The target is a HAD domain-containing protein from Kocuria: MLTIACDIDGVLQPMDPLQTRHLSSLIKLPDVQHGTILTQHAADALREWQRVPGVRLLWHTTWRSPYTDDLTEALQMPAIDHFATDEQFLRPVPGFMWWKLAAVVHWLRHTATADDHLIWIDDDISDARENGEISDLVITDPRLHLISPSLELGLMPQDLGEIQQLIQLLA

The starting binder is a nanobody, numbered sequentially along its chain: QVQLVESGGGLVRTGGSLRLSCAASGSTLRSFSVKWYRQAPGLQREWIATIKRNGKTYYASSVEGRFTGSRENEETVYLYLNNLEPEDTAVYYCEVDPFSSPLSYWGQGTQVTVSS

Predicted starting complex, target first:
């Protein structure tokens, strides 16, 4: 089974949306999280991923309910569950500086089979790798696929193409 | 658990400067990325800067070259606002990404008012 663990800020929501205008129209959601702006191409991709047989789409974000539900409601999509449990979100794990990484490593070690794959989409992945905060053993796990958009722009067409190729190969 | 406190706002004339501070009560910010936002009355919240835990900085195009974020100590993240214009008038907020433990998402904000 292919799981997609998706962040919102710096992924679906570009932090500087004016820089994205030549690539995608914008969806403005003034009543979500005190004003949320998504790129159209990222929202369209999210909808497509939710419909693919053999794909499990999950949030991996500091946005929790009800804010994630407000977002899917505004996008007229079915609710999306969370990759991390409330316990994983709320409790520090000794030896991990990043709660999102701790949840991914737990999934690799204790949940996933050899035939399971994870696409992890988060703008912070690039900096965590540069800082040596993700071990080489995790980075090279063949079940894990890392997508790290620029926080200013969010998901770019190149990122979306790479994700679509993984879906075609692994779903 | 931990709350964010913004400070350093005030009234300043066009062309003036201010230094904003973001601190966490009872903790340090060394291991957190800090984001700055602003919101003027009747407008949507605008992201303006991110200061990563490794010291890398990112700026919205609307403020690049005028605003500078820095980590000068382990407890506080600063945002230097230079060459202020009336359009910079807003409530300024800091936010952290909970990296190793949960923190409050937003502080109460600090008002910046730029007079002509």
């Amino acid at each position: 089974m292919l799981t997609i663990a998706c962040d919102i800020d710096g992924v679906l929501q570009p932090m500087d949306p004016l820089q994205t205008r030549h690539l995608s129209s914008l969806i403005k959601l003034p009543d979500v999280q005190h004003g949320t702006i998504l790129t159209q191409h990222a929202a369209d991709a999210l909808r497509e991923w939710q419909r693919v047989p053999g794909v499990r789409l999950l949030w991996h974000t500091t946005w929790r309910s009800p804010y994630t539900d407000d977002l899917t409601e505004a996008l007229q999509m079915p609710a999306i569950d969370h990759f991390a449990t409330d316990e994983q979100f709320l409790r520090p794990v000794p030896g991990f500086m990043w709660w999102k990484l701790a949840a991914v490593v737990h999934w690799l070690r204790h949940t996933a089979t050899a035939d399971d794959h994870l696409i992890w989409i988060d703008d912070d992945i690039s900096d965590a790798r540069e800082n040596g905060e993700i071990s080489d053993l995790v980075i090279t796990d063949p079940r894990l696929h890392l997508i790290s958009p620029s926080l200013e722009l969010g998901l770019m067409p190149q990122d979306l193409g790479e994700i679509q190729q993984l879906i075609q190969l692994l779903a | 658990q931990v709350q964010l406190v913004e400070s350093g706002g005030g009234l300043v004339r066009t062309g003036g400067s201010l230094r904003l501070s973001c601190a966490a009560s009872g903790s340090t910010l060394r291991s957190f990325s800090v984001k700055w936002y602003r919101q003027a009355p009747g407008l949507q919240r605008e992201w303006i800067a991110t200061i990563k835990r490794n010291g890398k900085t990112y700026y919205a195009s609307s403020v690049e070259g005028r605003f500078t974020g820095s980590r000068e100590n382990e407890e506080t993240v600063y945002l230097y606002l230079n060459n202020l214009e009336p359009e910079d008038t807003a409530v300024y907020y800091c936010e952290v990404d909970p990296f190793s433990s949960p923190l409050s998402y937003w502080g109460q904000g600090t008002q910046v008012t730029v007079s002509s």

All structures and binding effects described here are predicted by computation, and none has been measured.

Is the K52I+D97G design predicted to gain or lose affinity compared with the starting nanobody?

Result: It loses predicted affinity. Binder K52 forms salt bridges with target D124 and D127, whereas isoleucine only grazes D127. D97G removes a like charge near target D124, but the pose shifts and the binder's CDR3 loop loses its backbone hydrogen bonds to target M97 and W99. Neither substitution can be blamed alone.

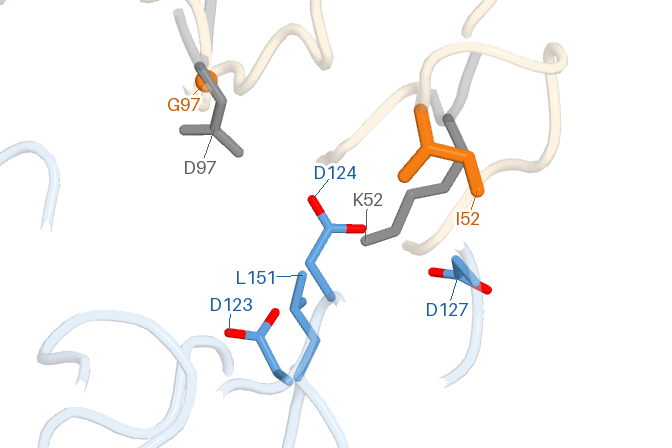
K52I+D97G near target D123, D124, D127 and L151, with old side chains gray, new ones orange and target residues blue. Throughout, dashed lines are the polar contacts of just the one model drawn; a bond that most other predictions lack is treated as absent in the text.

Does R53I compromise modelled binding?

Result: Yes, severely. Binder R53, in CDR2, pairs with target E133, while isoleucine finds no stable partner. The pose shifts, and binder N54 loses its hydrogen bond to target N131. In this sequence, the bridge to E133 may help hold the nanobody in place.

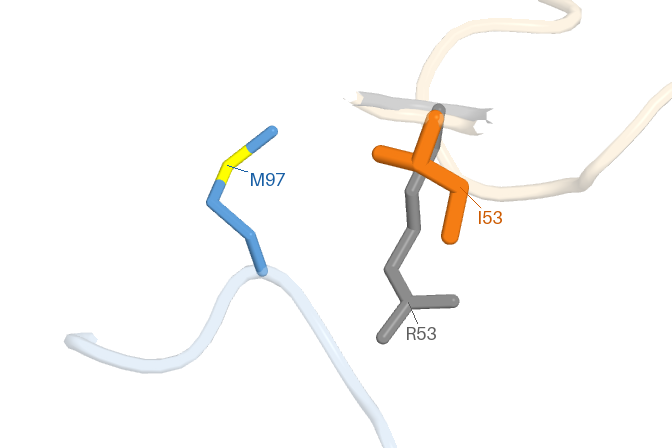
R53I near target M97, with the old binder laid onto the new pose.

Should F99K be avoided?

Result: No, it boosts predicted binding, and this design becomes the current lead. In CDR3, F99 rests against target M97 and W98. Lysine keeps the W98 contact and the backbone hydrogen bond with target W99, and adds a salt bridge to target D124. Its long hydrocarbon stem and charged tip probably suit a site where aromatic and acidic residues meet.

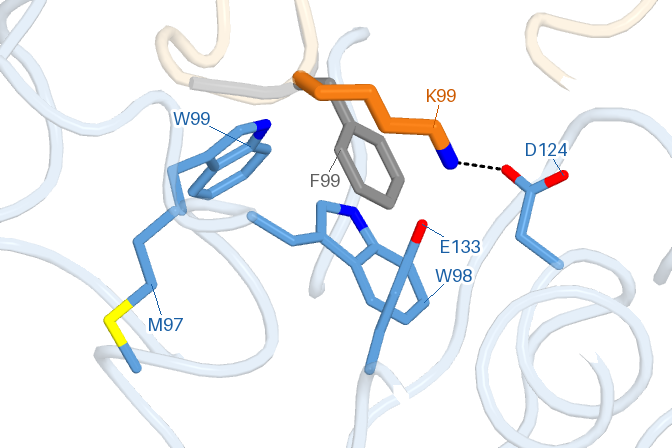
F99K among target M97, W98, W99, D124 and E133.

Is K99D a favourable change for binding the target?

Result: No, it is predicted to be highly unfavourable. Aspartate gives up the lysine's contacts with target W98, W99 and D124, and only brushes target F89. A short, negative side chain is plausibly a poor match for this acidic region.

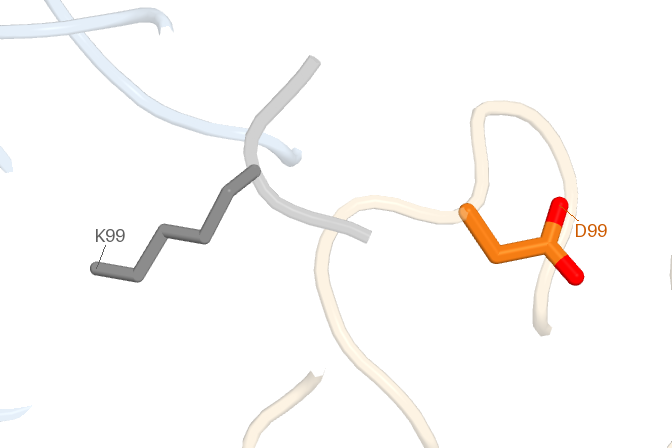
K99D, with the old binder superimposed on the new pose.

Is P98D tolerated without loss of affinity?

Result: Yes, and predicted affinity even improves, so the substitution is kept. Binder P98, in CDR3, has no lasting target contact, and aspartate only skims target P92 and W99. These contacts do not explain the gain, though replacing proline may free the loop's backbone.

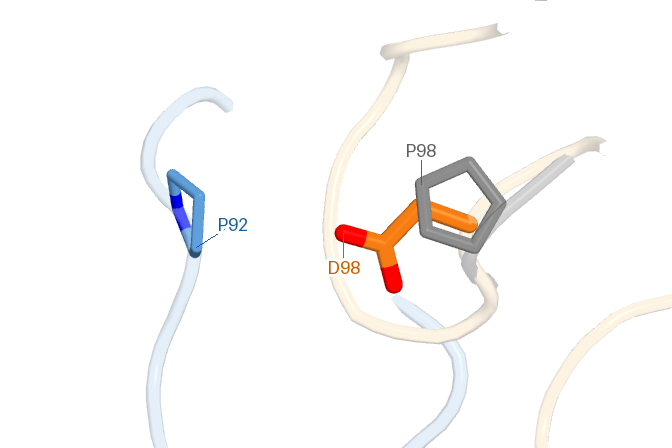
P98D beside target P92.

Does Y59F+S101R+P102L gain or lose affinity relative to the current lead?

Result: It loses a great deal of predicted affinity. In CDR3, S101 lies against target R91 and P92 and makes a backbone hydrogen bond to W99, while arginine reaches only target L90. Leucine loses the packing of binder P102 against target R64, L90 and W99, and Y59F in CDR2 drops a faint contact with target E152. The pose shifts, probably because of the CDR3 substitutions, though none is isolated here.

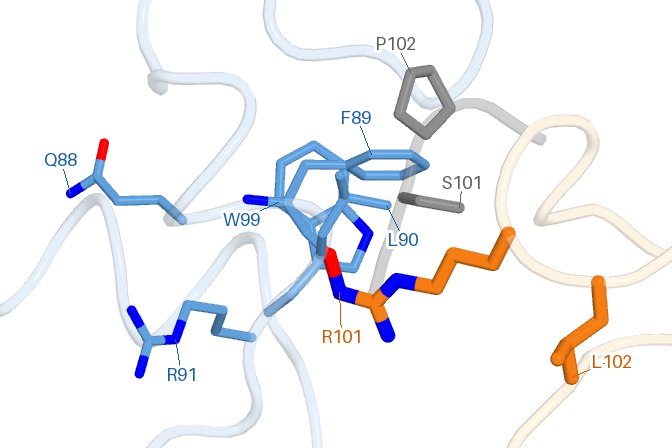
S101R+P102L near target F89, L90, R91 and W99, with the old binder laid onto the new pose.

Does K52Y+S101N compromise binding?

Result: Yes, modelled binding is much weaker. Tyrosine leans on target D127 and L151 but cannot replace the lysine's salt bridges to D124 and D127. Asparagine keeps the contact with target P92 and loses those with R91 and W99. Either substitution could be responsible.

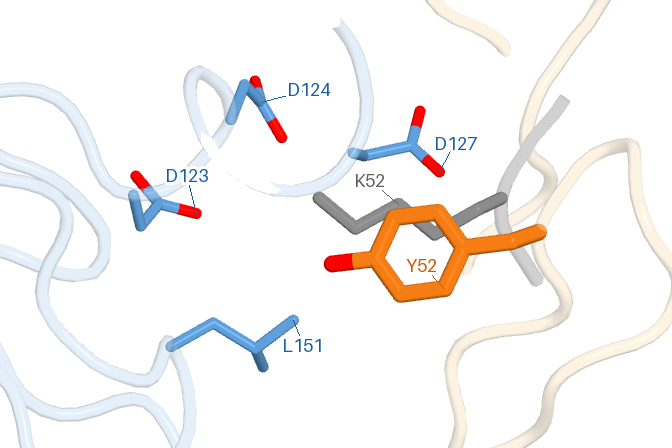
K52Y near target D123, D124, D127 and L151.

Should N54S+D98N+S100R be avoided?

Result: Yes, predicted binding drops. Serine loses the hydrogen bond from binder N54 to target N131, and binder N98 has no consistent contact. Binder S100 lightly touches the target around P92, whereas R100 packs against target M97 and bonds to its backbone. Neighbouring binder S101 and P102 lose packing with target P92 and L90, which may outweigh that gain.

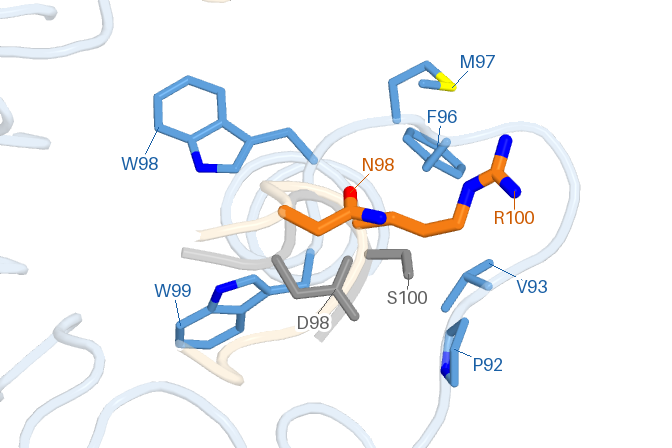
D98N+S100R near target P92, V93, M97 and W99.

Is R30K+S101A a favourable change?

Result: Yes, it is favourable in the prediction, and both substitutions join the current lead. Alanine preserves the packing against target R91 and P92 and the backbone hydrogen bond to W99, so the serine hydroxyl appears unnecessary. Binder position 30, in CDR1, has no stable contact with either side chain. The contacts leave the improvement unexplained.

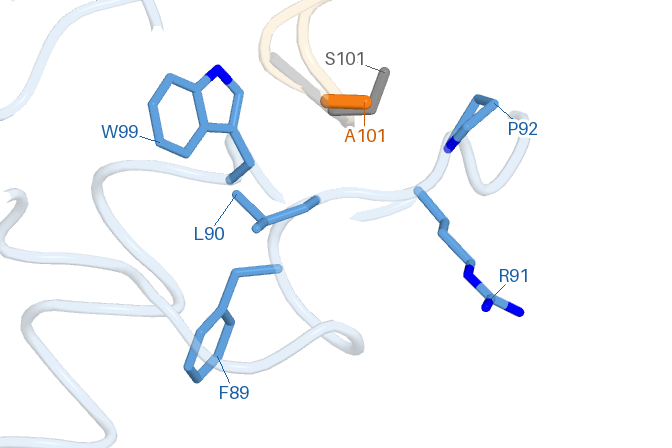
S101A among target F89, L90, R91, P92 and W99.

Is K99G tolerated without loss of affinity?

Result: No, computed affinity falls sharply. In the current lead, K99 lies against target W98, and its salt bridge now goes to target E133. Glycine makes backbone hydrogen bonds with target W98 and W99 but supplies neither side-chain interaction, and binder A101 and P102 lose some packing. Backbone bonding alone seems insufficient.

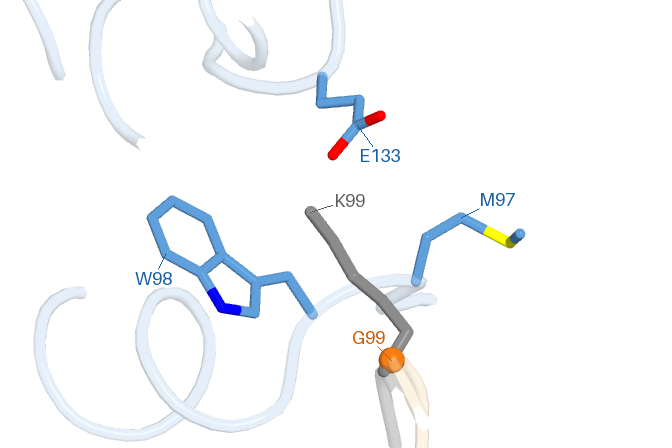
K99G near target M97, W98 and E133.

Does the P102Y design gain or lose affinity?

Result: It loses heavily in predicted affinity. Tyrosine retains the proline's contacts with target R64 and L90 but trades W99 for T62, and binder A101 loses its packing against target R91. The large ring may disturb a fit that depends on proline's compact, rigid shape.

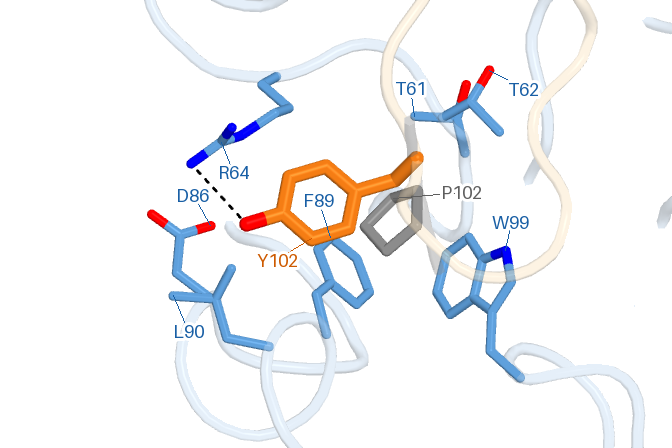
P102Y among target T62, R64, L90 and W99.

Does K99F compromise binding?

Result: Yes, predicted binding suffers greatly. The restored phenylalanine makes no sustained target contact, so the lysine's interactions with target W98, W99 and E133 all disappear. The same residue packs against the target in the starting nanobody, which suggests that its fit depends on the rest of the loop.

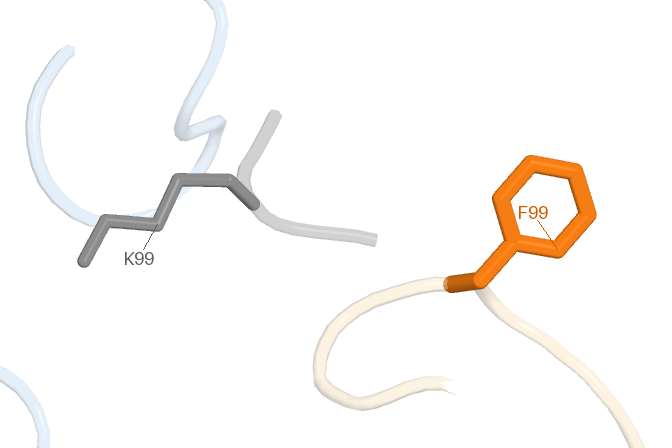
K99F, with the old binder overlaid on the new pose.

Should N54S on its own be avoided?

Result: Not necessarily; it is predicted to be about neutral, and the current lead stands. Serine replaces a CDR2 hydrogen bond to target N131 with a glancing contact. That bond seems to contribute little, so the earlier loss with N54S+D98N+S100R more likely involves the CDR3 substitutions.

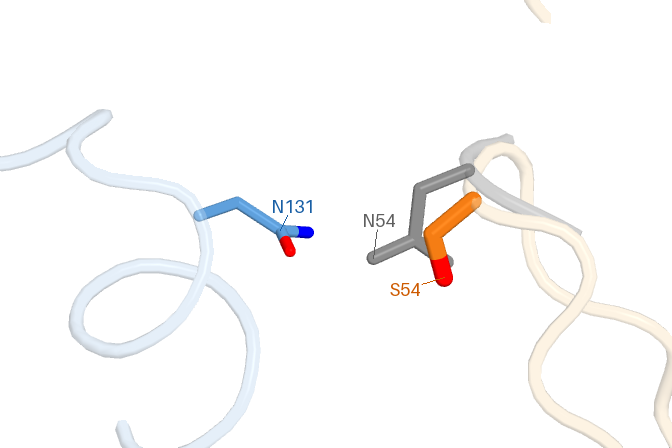
N54S beside target N131.

Is F32Y+S100N a favourable change?

Result: It is roughly neutral for modelled binding and is not kept. Binder position 32, in CDR1, has no stable contact before or after. Binder S100 now packs against target V93 and hydrogen-bonds to its backbone, whereas asparagine only brushes that loop. The V93 bond therefore appears dispensable.

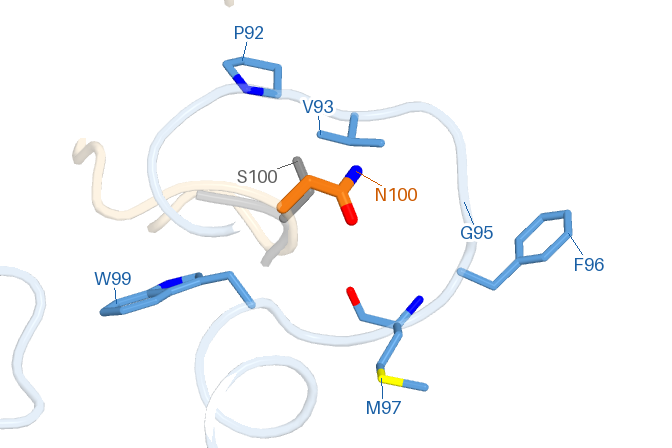
S100N near target P92, V93, G95, M97 and W99.

Is Y59H+S100A+A101P tolerated without loss of affinity?

Result: No, much predicted affinity is lost. Binder position 59 has no stable contact either way, S100A loses target V93, and A101P exchanges target R91, P92 and W99 for L90. The pose shifts, and binder K99 loses its hold on target W98 and W99. Proline lacks a backbone NH and restricts loop shape, making it a plausible but unproven cause.

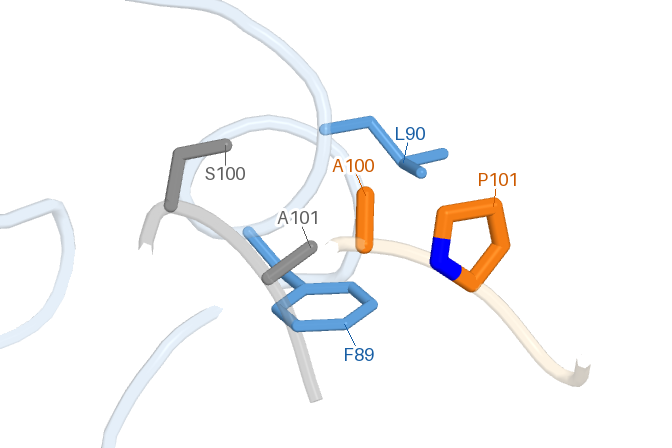
S100A+A101P near target F89 and L90, with the old binder laid onto the new pose.

Does K99V gain or lose affinity compared with the current lead?

Result: It loses predicted affinity by a wide margin. The lysine's contacts with target W98, W99 and E133 give way to a faint touch on F89, and the pose moves. Valine presumably lacks both the reach and the charge this site favours.

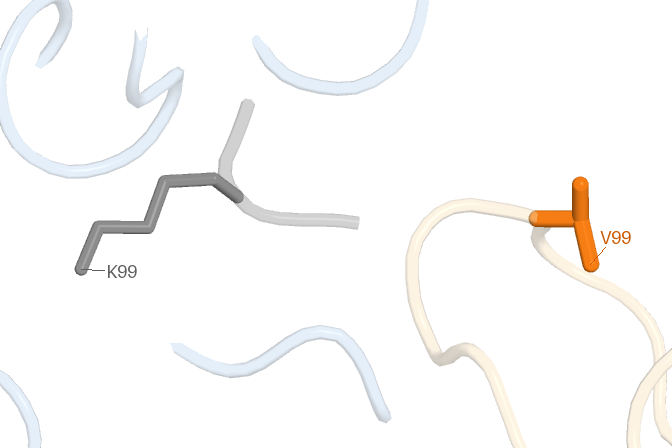
K99V, with the old binder superimposed on the new pose.

Does P102V compromise binding?

Result: Yes, computed binding is far weaker. Valine loses the proline's packing against target R64, L90 and W99 and merely grazes F89. Because the two residues are similar in size, the proline ring and its backbone constraint probably matter more than bulk.

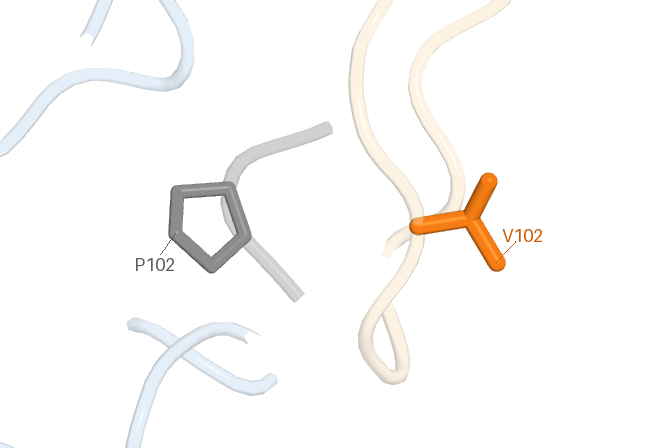
P102V, with the old binder overlaid on the new pose.

Should R53V+T57V+S100N be avoided?

Result: No, it boosts predicted binding, and all three substitutions are kept. R53V gives up a salt bridge to target E133, CDR2 position 57 remains without stable contact, and S100N exchanges its bond to target V93 for light contacts nearby. Binder K35 gains a bridge to target D9 and binder R45 meets target H34, while binder K52 loses its bridge to target D127. No single substitution can take the credit. Losing R53 may be easier here than in R53I because binder K99 now pairs with target E133.

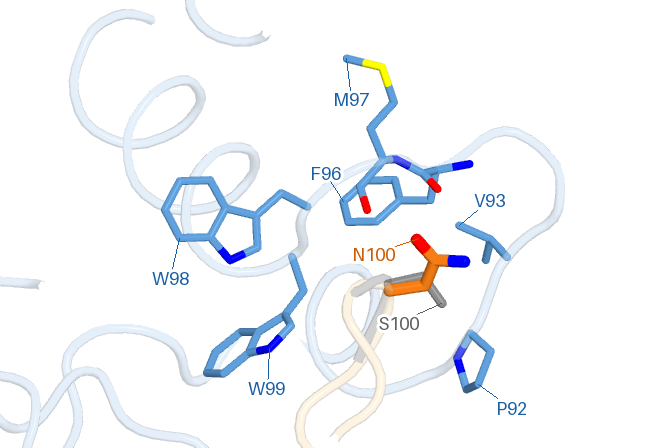
S100N near target P92, V93, M97, W98 and W99.

The best design overall, R30K+R53V+T57V+P98D+F99K+S100N+S101A, has a confidently modelled interface and is predicted to bind far better than the start: QVQLVESGGGLVRTGGSLRLSCAASGSTLKSFSVKWYRQAPGLQREWIATIKVNGKVYYASSVEGRFTGSRENEETVYLYLNNLEPEDTAVYYCEVDDKNAPLSYWGQGTQVTVSS

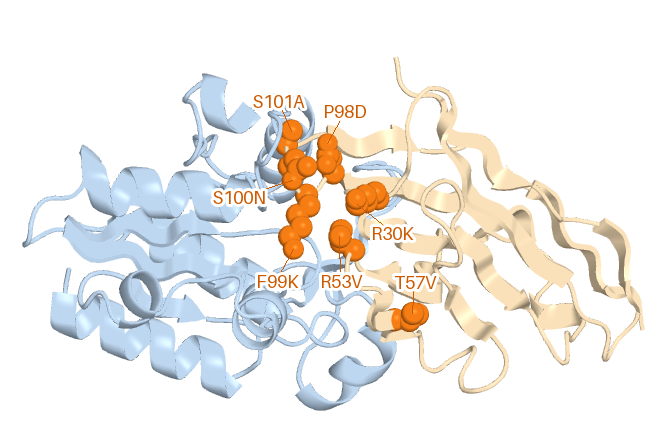
The final complex, with the target pale blue, the binder pale orange and side chains that differ from the start as orange spheres.

The predictions favour a binder that combines a closely fitted CDR3 with positive charges facing the target's acidic residues. The clearest preferences are lysine at binder position 99, which engages target W98, W99 and E133, and proline at 102, against target R64, L90 and W99. A small residue such as alanine appears to suit binder position 101, and aspartate is preferred to proline at 98.

Outside CDR3, binder K52 pairs with target D124, K56 with target D127 and E130, and K35 with target D9. The binder's aromatic Y37, W47 and Y58 cover target M15 and L151, and its S61 hydrogen-bonds to target D16, although no design tests these positions individually. The predictions argue against acidic, hydrophobic or glycine replacements for binder K99 and against replacing P102. Less certainly, since the evidence comes from combined substitutions, they also disfavour removing the charge at binder position 52 or placing a larger residue or proline at 101.